Engineer: The target is a LuxR family two-component transcriptional regulator from Chitinophagaceae: MTQIALVDDHVLLRNGLASLVNSFSGYKVLFEANSGKHMIELLDPNNLPDVVLLDITMPDMNGYETALWLTTHYPQIKILALTMLNDERSIIRMFKNGAKGYLLKDSKPQELKAALDGIVSKGVYLNKLMCDNIMHTMKTSPEEDADIQKFTELTDQEKEFLGWACTDKSYHEIAELMGTSLRNVDATRDHLFQKLQTATRVGLALFAIKHDIARL

The starting minibinder has 65 residues: MRRFFAGMTLEEMAELLKNGKLSKRALRYFLRMILKRMDSTEDEEEKQKFLKLFIRALIRYDDKQ

Predicted starting complex, target first:
Amino acid sequence: MTQIALVDDHVLLRNGLASLVNSFSGYKVLFEANSGKHMIELLDPNNLPDVVLLDITMPDMNGYETALWLTTHYPQIKILALTMLNDERSIIRMFKNGAKGYLLKDSKPQELKAALDGIVSKGVYLNKLMCDNIMHTMKTSPEEDADIQKFTELTDQEKEFLGWACTDKSYHEIAELMGTSLRNVDATRDHLFQKLQTATRVGLALFAIKHDIARL
Amino acid sequence: MRRFFAGMTLEEMAELLKNGKLSKRALRYFLRMILKRMDSTEDEEEKQKFLKLFIRALIRYDDKQ
Repeated sequence: MTQIALVDDHVLLRNGLASLVNSFSGYKVLFEANSGKHMIELLDPNNLPDVVLLDITMPDMNGYETALWLTTHYPQIKILALTMLNDERSIIRMFKNGAKGYLLKDSKPQELKAALDGIVSKGVYLNKLMCDNIMHTMKTSPEEDADIQKFTELTDQEKEFLGWACTDKSYHEIAELMGTSLRNVDATRDHLFQKLQTATRVGLALFAIKHDIARL
Repeated sequence: MRRFFAGMTLEEMAELLKNGKLSKRALRYFLRMILKRMDSTEDEEEKQKFLKLFIRALIRYDDKQ
């Protein structure tokens, strides 16, 4: 039986969540708190929750502060952020303060169950939409744009060479693996040095890793 | 042979992140790579391991200037 604490200052929502969590097989609400400070008053070192469902926007002691406090004093307690905040900064900040999952309050009941199951059995939960939103807000630089263009201009042979360049193979071994001459490998390398504006094999390998051309 | 262009094992990616020399820009590409791998795998346990790596990389990205 997994014990859950609910920490949220919205009484009606919190009561509804408690009923929902208690309806899940294998889960039980241990206590409900209306704030981070109230949660601290209710914690019993001899009967701790396994998971805290934690709102971010609360007076006095917000969810970020509450998560950090929990991680510092009771690192065994897993934290699932359950909030209306969907911006990438809020998500990152909760994970930095020790949260193991992040979920929007308007999520379907089955997603709350999946998040709890994921945290308990696998240790983390974050849905794909939030992952994609985080990546969408990250800015590109003019240097990155030029880099993408260089990547799109690579031939299949250049990509194959770059894959091998990430390994410990000599250029002679690479020629054998590619079914070509050492002279052709040397020419390919020299063209890539010029095209990618690098002078070292390490520089080629970093480009290959950056663009998912190669394995390490 | 084409797999030589297609990316790293989970363990290789974790080790690259642990060694800690990726720039903020390289971390952005690394994050994209993790998501691409999560989308392409059918194994739920593997998806969760990539998600853990994504979160770790994300924290590292935010810590950089």

How does it sit?

Analyst: All the structures, gains, losses and neutral effects here are computed, not measured. The binder's second helix lies against target C131, M135 and M138, with arginines reaching E144 and D147. Its third helix covers target I92, F95 and V124 to L126, with acidic residues meeting K96 and K122.

Engineer: Binder M1 grazes target W164, G7 has no stable contact, and Y61 rests on target M138. What is the expected affinity change for M1->V, G7->A and Y61->R?

Analyst: None to speak of, so the start remains our baseline. The pose shifts, but R61 still meets target M138, suggesting that contact needs no ring.

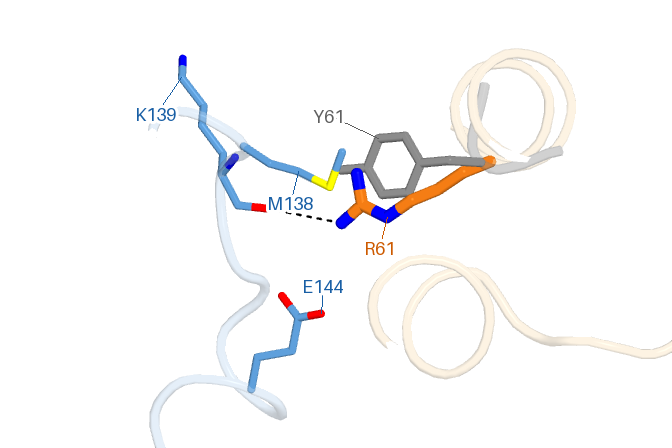
Y61->R near target M138, K139 and E144, with the old side chain gray, the new orange and target residues blue. Each close-up shows one of several predicted models, with close polar atoms joined by dashes; the description keeps to bonds found in a majority of the models.

Engineer: Y29 brushes target I148 and H211. Is Y29->F a help, a hindrance or neither?

Analyst: Neither, as predicted. The binder shifts and F29 has no lasting contact, so the hydroxyl probably contributes little here.

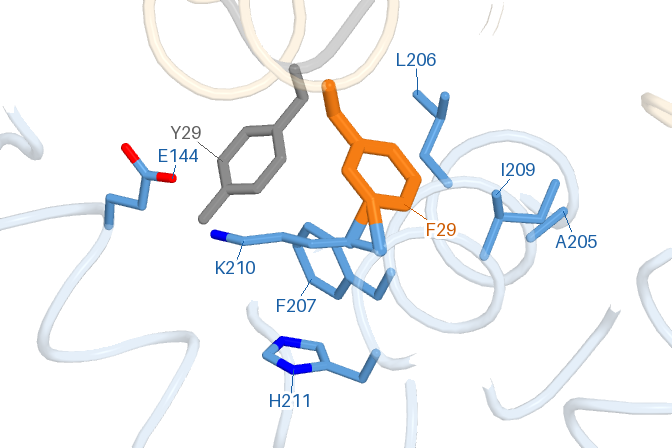
Y29->F near target E144, K210 and H211.

Engineer: R25 pairs with target D147, L31 touches target M135 and M138, and F54 covers target C131 and M135. With R25->K, L31->M and F54->N, does the binder hold differently?

Analyst: Yes, its predicted hold is far weaker. No reliable pose emerges. Polar asparagine on a hydrophobic patch is a plausible cause, though it isn't isolated.

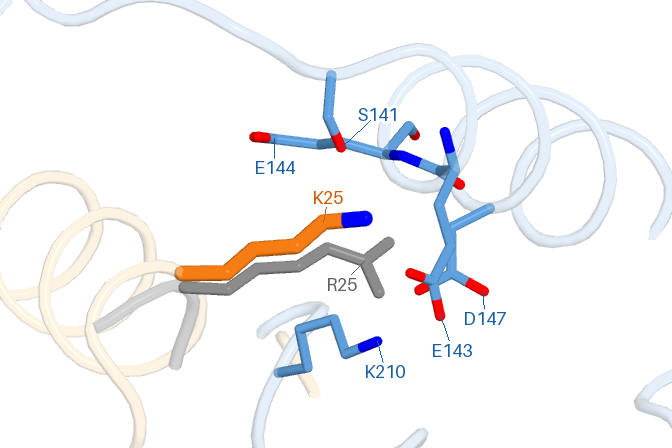
R25->K, laid onto the earlier pose, near target E144, D147 and K210.

Engineer: L35 touches target C131, while D62 meets target I92 and pairs with K96. Rate L35->K and D62->L, again with R25->K, for affinity.

Analyst: Strongly negative, by prediction. K25 loses target D147 and L62 loses target K96. K35 pairs with target D132 but sits near positive K128, which loses its bridge to binder D39. Disrupted charge pairing may explain the drop.

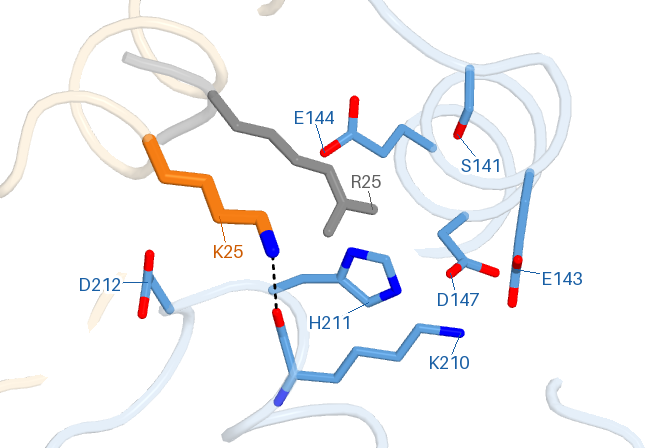
R25->K near target E144, D147 and K210.

Engineer: F5 and E12 skim the target's C-terminal end, E45 pairs with target K122, and L51 spans target V124 to L126. Classify the design with F5->D, E12->D, E45->M and L51->V.

Analyst: Affinity-reducing, as modelled. D5, D12 and M45 have no stable contacts, and V51 reaches only target V124. The lost bridge and thinner packing could both matter.

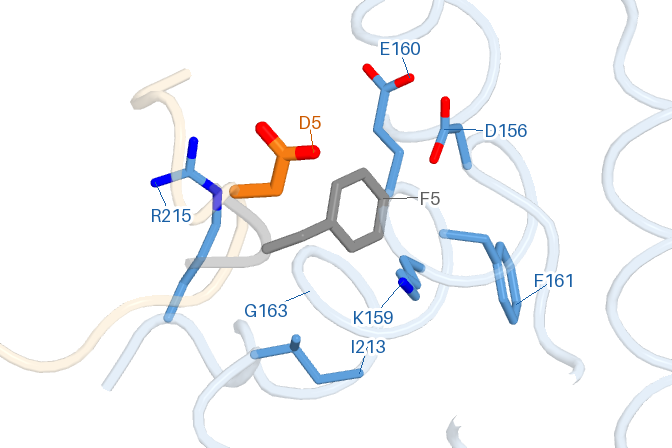
F5->D near target E160, I213 and R215.

Engineer: F4 also skims that end, L35 touches target C131, and D39 pairs with target K128. What change is expected from F4->I, F5->T, L35->Y and D39->N?

Analyst: An increase in affinity, making this the baseline. In a shifted pose, Y35 covers target C131, D132 and M135 and hydrogen-bonds to D132, while binder R32 pairs with target D145. The other new residues hardly engage. Tyrosine's ring and hydroxyl seem suited to this mixed surface, though the credit may be shared.

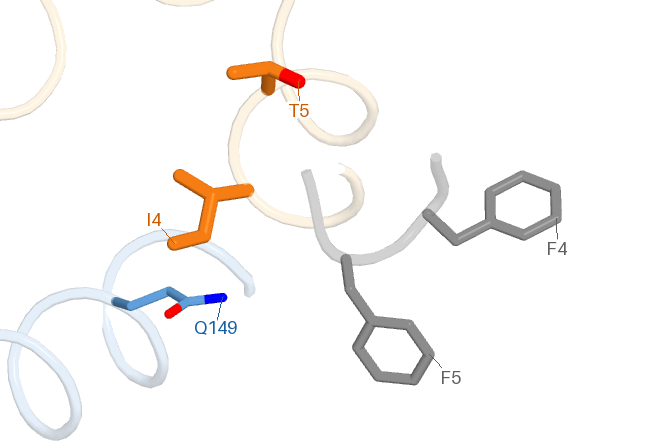
F4->I and F5->T near target Q149, with the old binder laid onto the new pose.

Engineer: R32 pairs with target D145. Binder Q48, I59 and Y61 touch target K122, F95 and M138, respectively. Your verdict on R32->T, Q48->D, I59->W and Y61->V?

Analyst: A predicted hindrance. D48 pairs with target K122 and hydrogen bonds involving backbone appear, but the D145 bridge goes, and binder positions 31 and 61 leave target M138. Those losses apparently outweigh the gains.

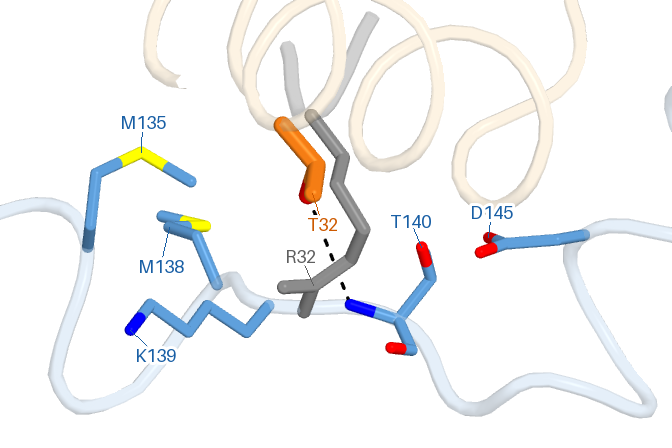
R32->T near target M135, T140 and D145.

Engineer: A26 grazes target I148, R28 pairs with target E144, Y29 meets target I148, Q149 and T152, and D62 pairs with target K96. Do A26->F, R28->Q, Y29->L and D62->Y alter the hold?

Analyst: Not really, in the prediction. F26 and Q28 make glancing contact, L29 keeps target I148 and T152, and Y62 covers target I92 and M138. New packing may offset the lost bridges.

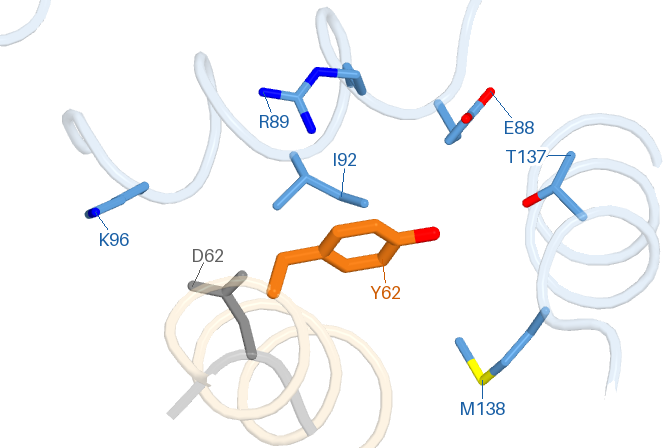
D62->Y near target I92, K96 and M138.

Engineer: The baseline still has Y29 against target I148, Q149 and T152. Rate Y29->V for affinity.

Analyst: Null is the prediction. V29 meets target I148 and F151, so a smaller hydrophobic residue seems sufficient.

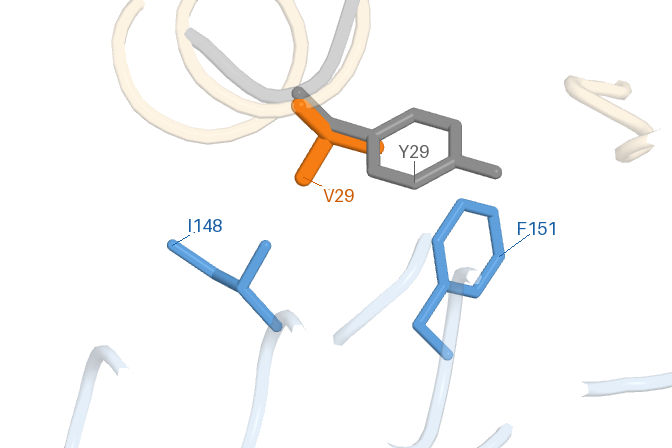
Y29->V near target I148 and F151, with the old binder overlaid.

Engineer: F30 has no stable target contact. How would you classify F30->M?

Analyst: Affinity-enhancing, as computed, and it becomes the baseline. M30 doesn't engage either, so its own contacts can't explain this. The effect may be indirect: the pose shifts, bringing binder A6 onto target F151 and Y29 onto target E144.

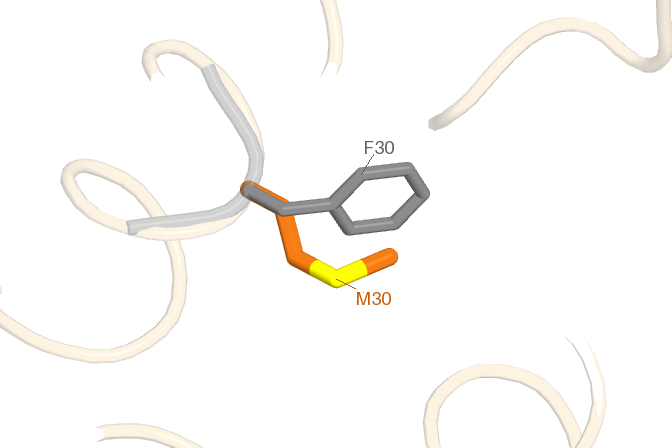
F30->M, with the old binder overlaid and no target residue close enough to draw.

Engineer: T5 hydrogen-bonds to target D212, A6 touches target F151, and M33 touches target I148. What affinity change is expected from T5->S, A6->E and M33->I?

Analyst: Essentially none. Those contacts vanish, but the shifted binder sets R25 against target K210 and R28 against target M138 and T140, perhaps compensating.

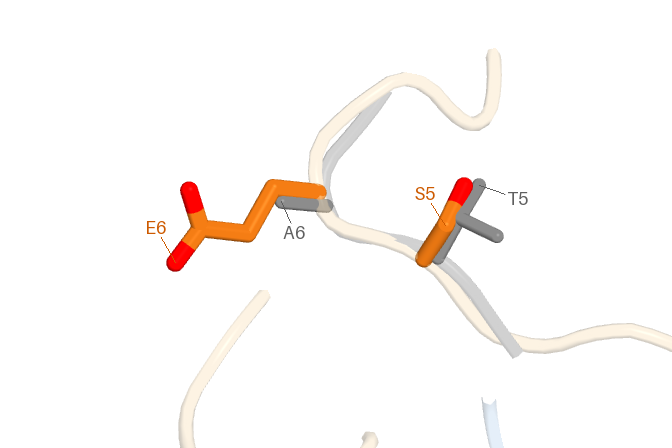
T5->S and A6->E, with the old binder overlaid and no target residue close enough to draw.

Engineer: R28 hydrogen-bonds to the backbone of target K139. Does R28->K help or hinder?

Analyst: Neither, by prediction. K28 rests on target T140 instead, so that hydrogen bond looks dispensable.

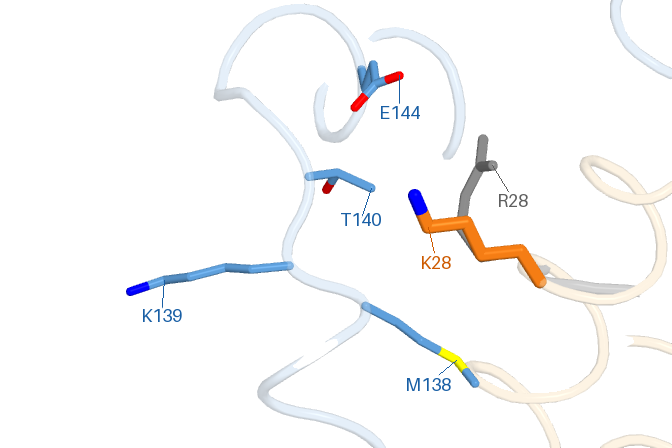
R28->K near target K139 and T140, with the old binder overlaid.

Engineer: R28 still has that bond, Y35 bonds to target D132, K52 bonds to target K122's backbone, and L58 touches target I92 and I134. Does the hold change with R28->H, Y35->V, K52->R and L58->V?

Analyst: Yes, the modelled hold is much weaker. H28 moves to target M138 and I148, and R52 and V58 keep their partners, but V35 retains only target M135. Losing tyrosine's reach and hydrogen bond is the likeliest cause, though not isolated.

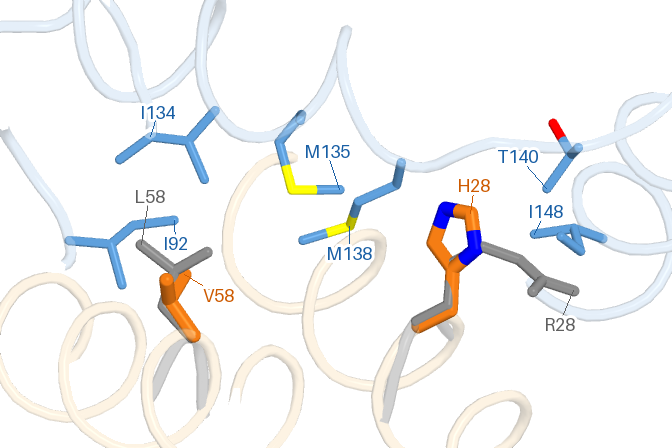
R28->H and L58->V near target I92, I134, M138 and I148, with the old binder overlaid.

Engineer: L31 touches target M135 and M138, Q48 touches target K122, and D62 meets target I92 and K96. Rate L31->I, Q48->A and D62->Y together.

Analyst: Positive for predicted affinity, giving a new baseline. I31 and A48 keep those partners, while Y62 gives up the K96 bridge and lies against target E88 and I92. Fit may improve, but D62->Y also appears in an earlier neutral design, so it can't take sole credit.

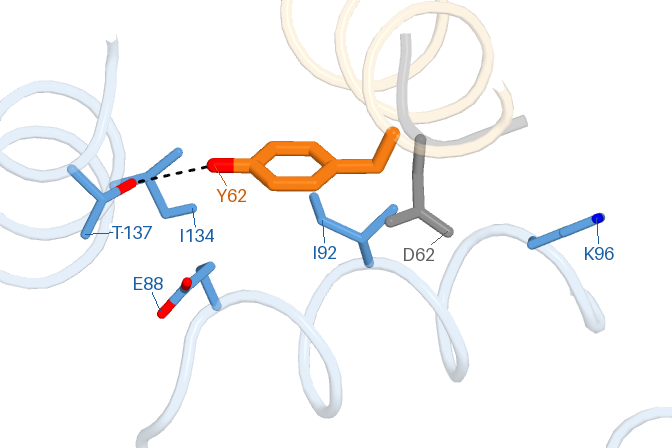
D62->Y near target E88, I92 and K96.

Engineer: A26 has no stable contact, Y29 meets target E144 and I148, and M33 also touches I148. Classify A26->R, Y29->L and M33->V.

Analyst: Neutral, as modelled. R26 pairs with target D212, L29 moves to target F151, and V33 disengages. The new bridge may balance the lost packing.

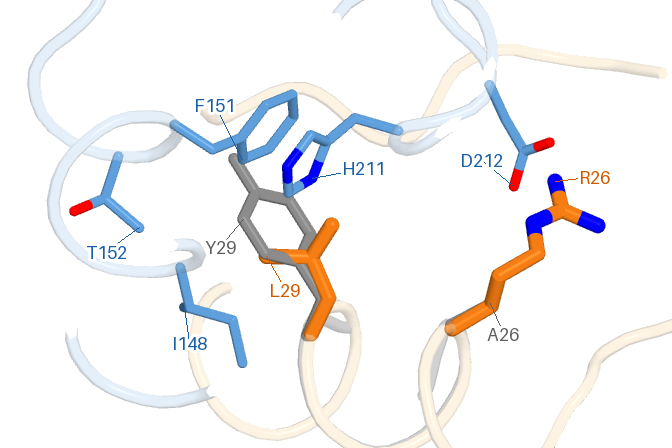
Y29->L and A26->R near target F151 and D212, with the old binder overlaid.

Engineer: S40 has no lasting target contact. What is the expected change for S40->E?

Analyst: None of note, so the baseline stays. E40 doesn't engage either, probably leaving its charge with little influence.

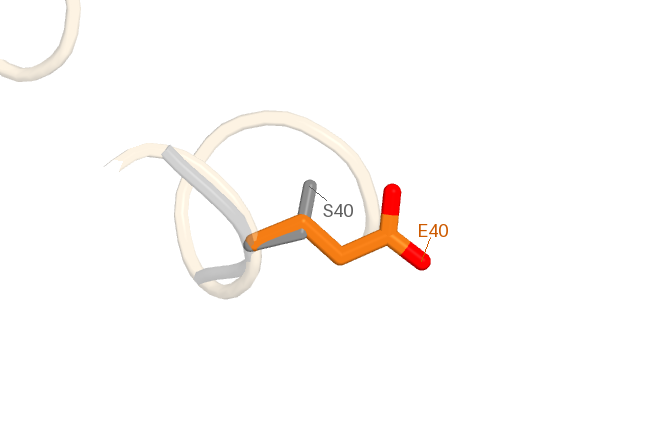
S40->E, with the old binder overlaid and no target residue close enough to draw.

Engineer: Which design is best overall?

Analyst: The one carrying F4->I, F5->T, F30->M, L31->I, L35->Y, D39->N, Q48->A and D62->Y. It has a confidently modelled interface and is predicted to bind far better than the start: MRRITAGMTLEEMAELLKNGKLSKRALRYMIRMIYKRMNSTEDEEEKAKFLKLFIRALIRYYDKQ

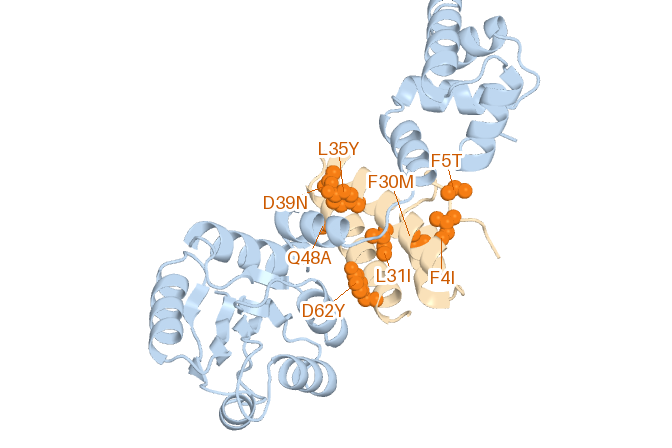
The final complex, with target pale blue, binder pale orange and substituted side chains as orange spheres.

Engineer: What does this target want from a binder?

Analyst: The predictions favor a hydrophobic center: binder I31 and F54 around target M135, L51 across target V124 to L126, and I55, L58 and I59 over target I92 and F95. They favor tyrosine at binder 35, for packing and a hydrogen bond to target D132, and methionine over phenylalanine at the noncontacting position 30. Tyrosine also fits at 62. Around the edge, binder arginines 25, 28 and 32 complement target E144 and D145, while binder E45 and D63 complement target K122 and K96.

Binder positions 28 and 29 tolerate several side chains. The predictions argue against lysine or valine at 35, asparagine at 54, a shorter side chain at 51, and removing the charge at 32 or 45, though each warning comes from designs with several substitutions.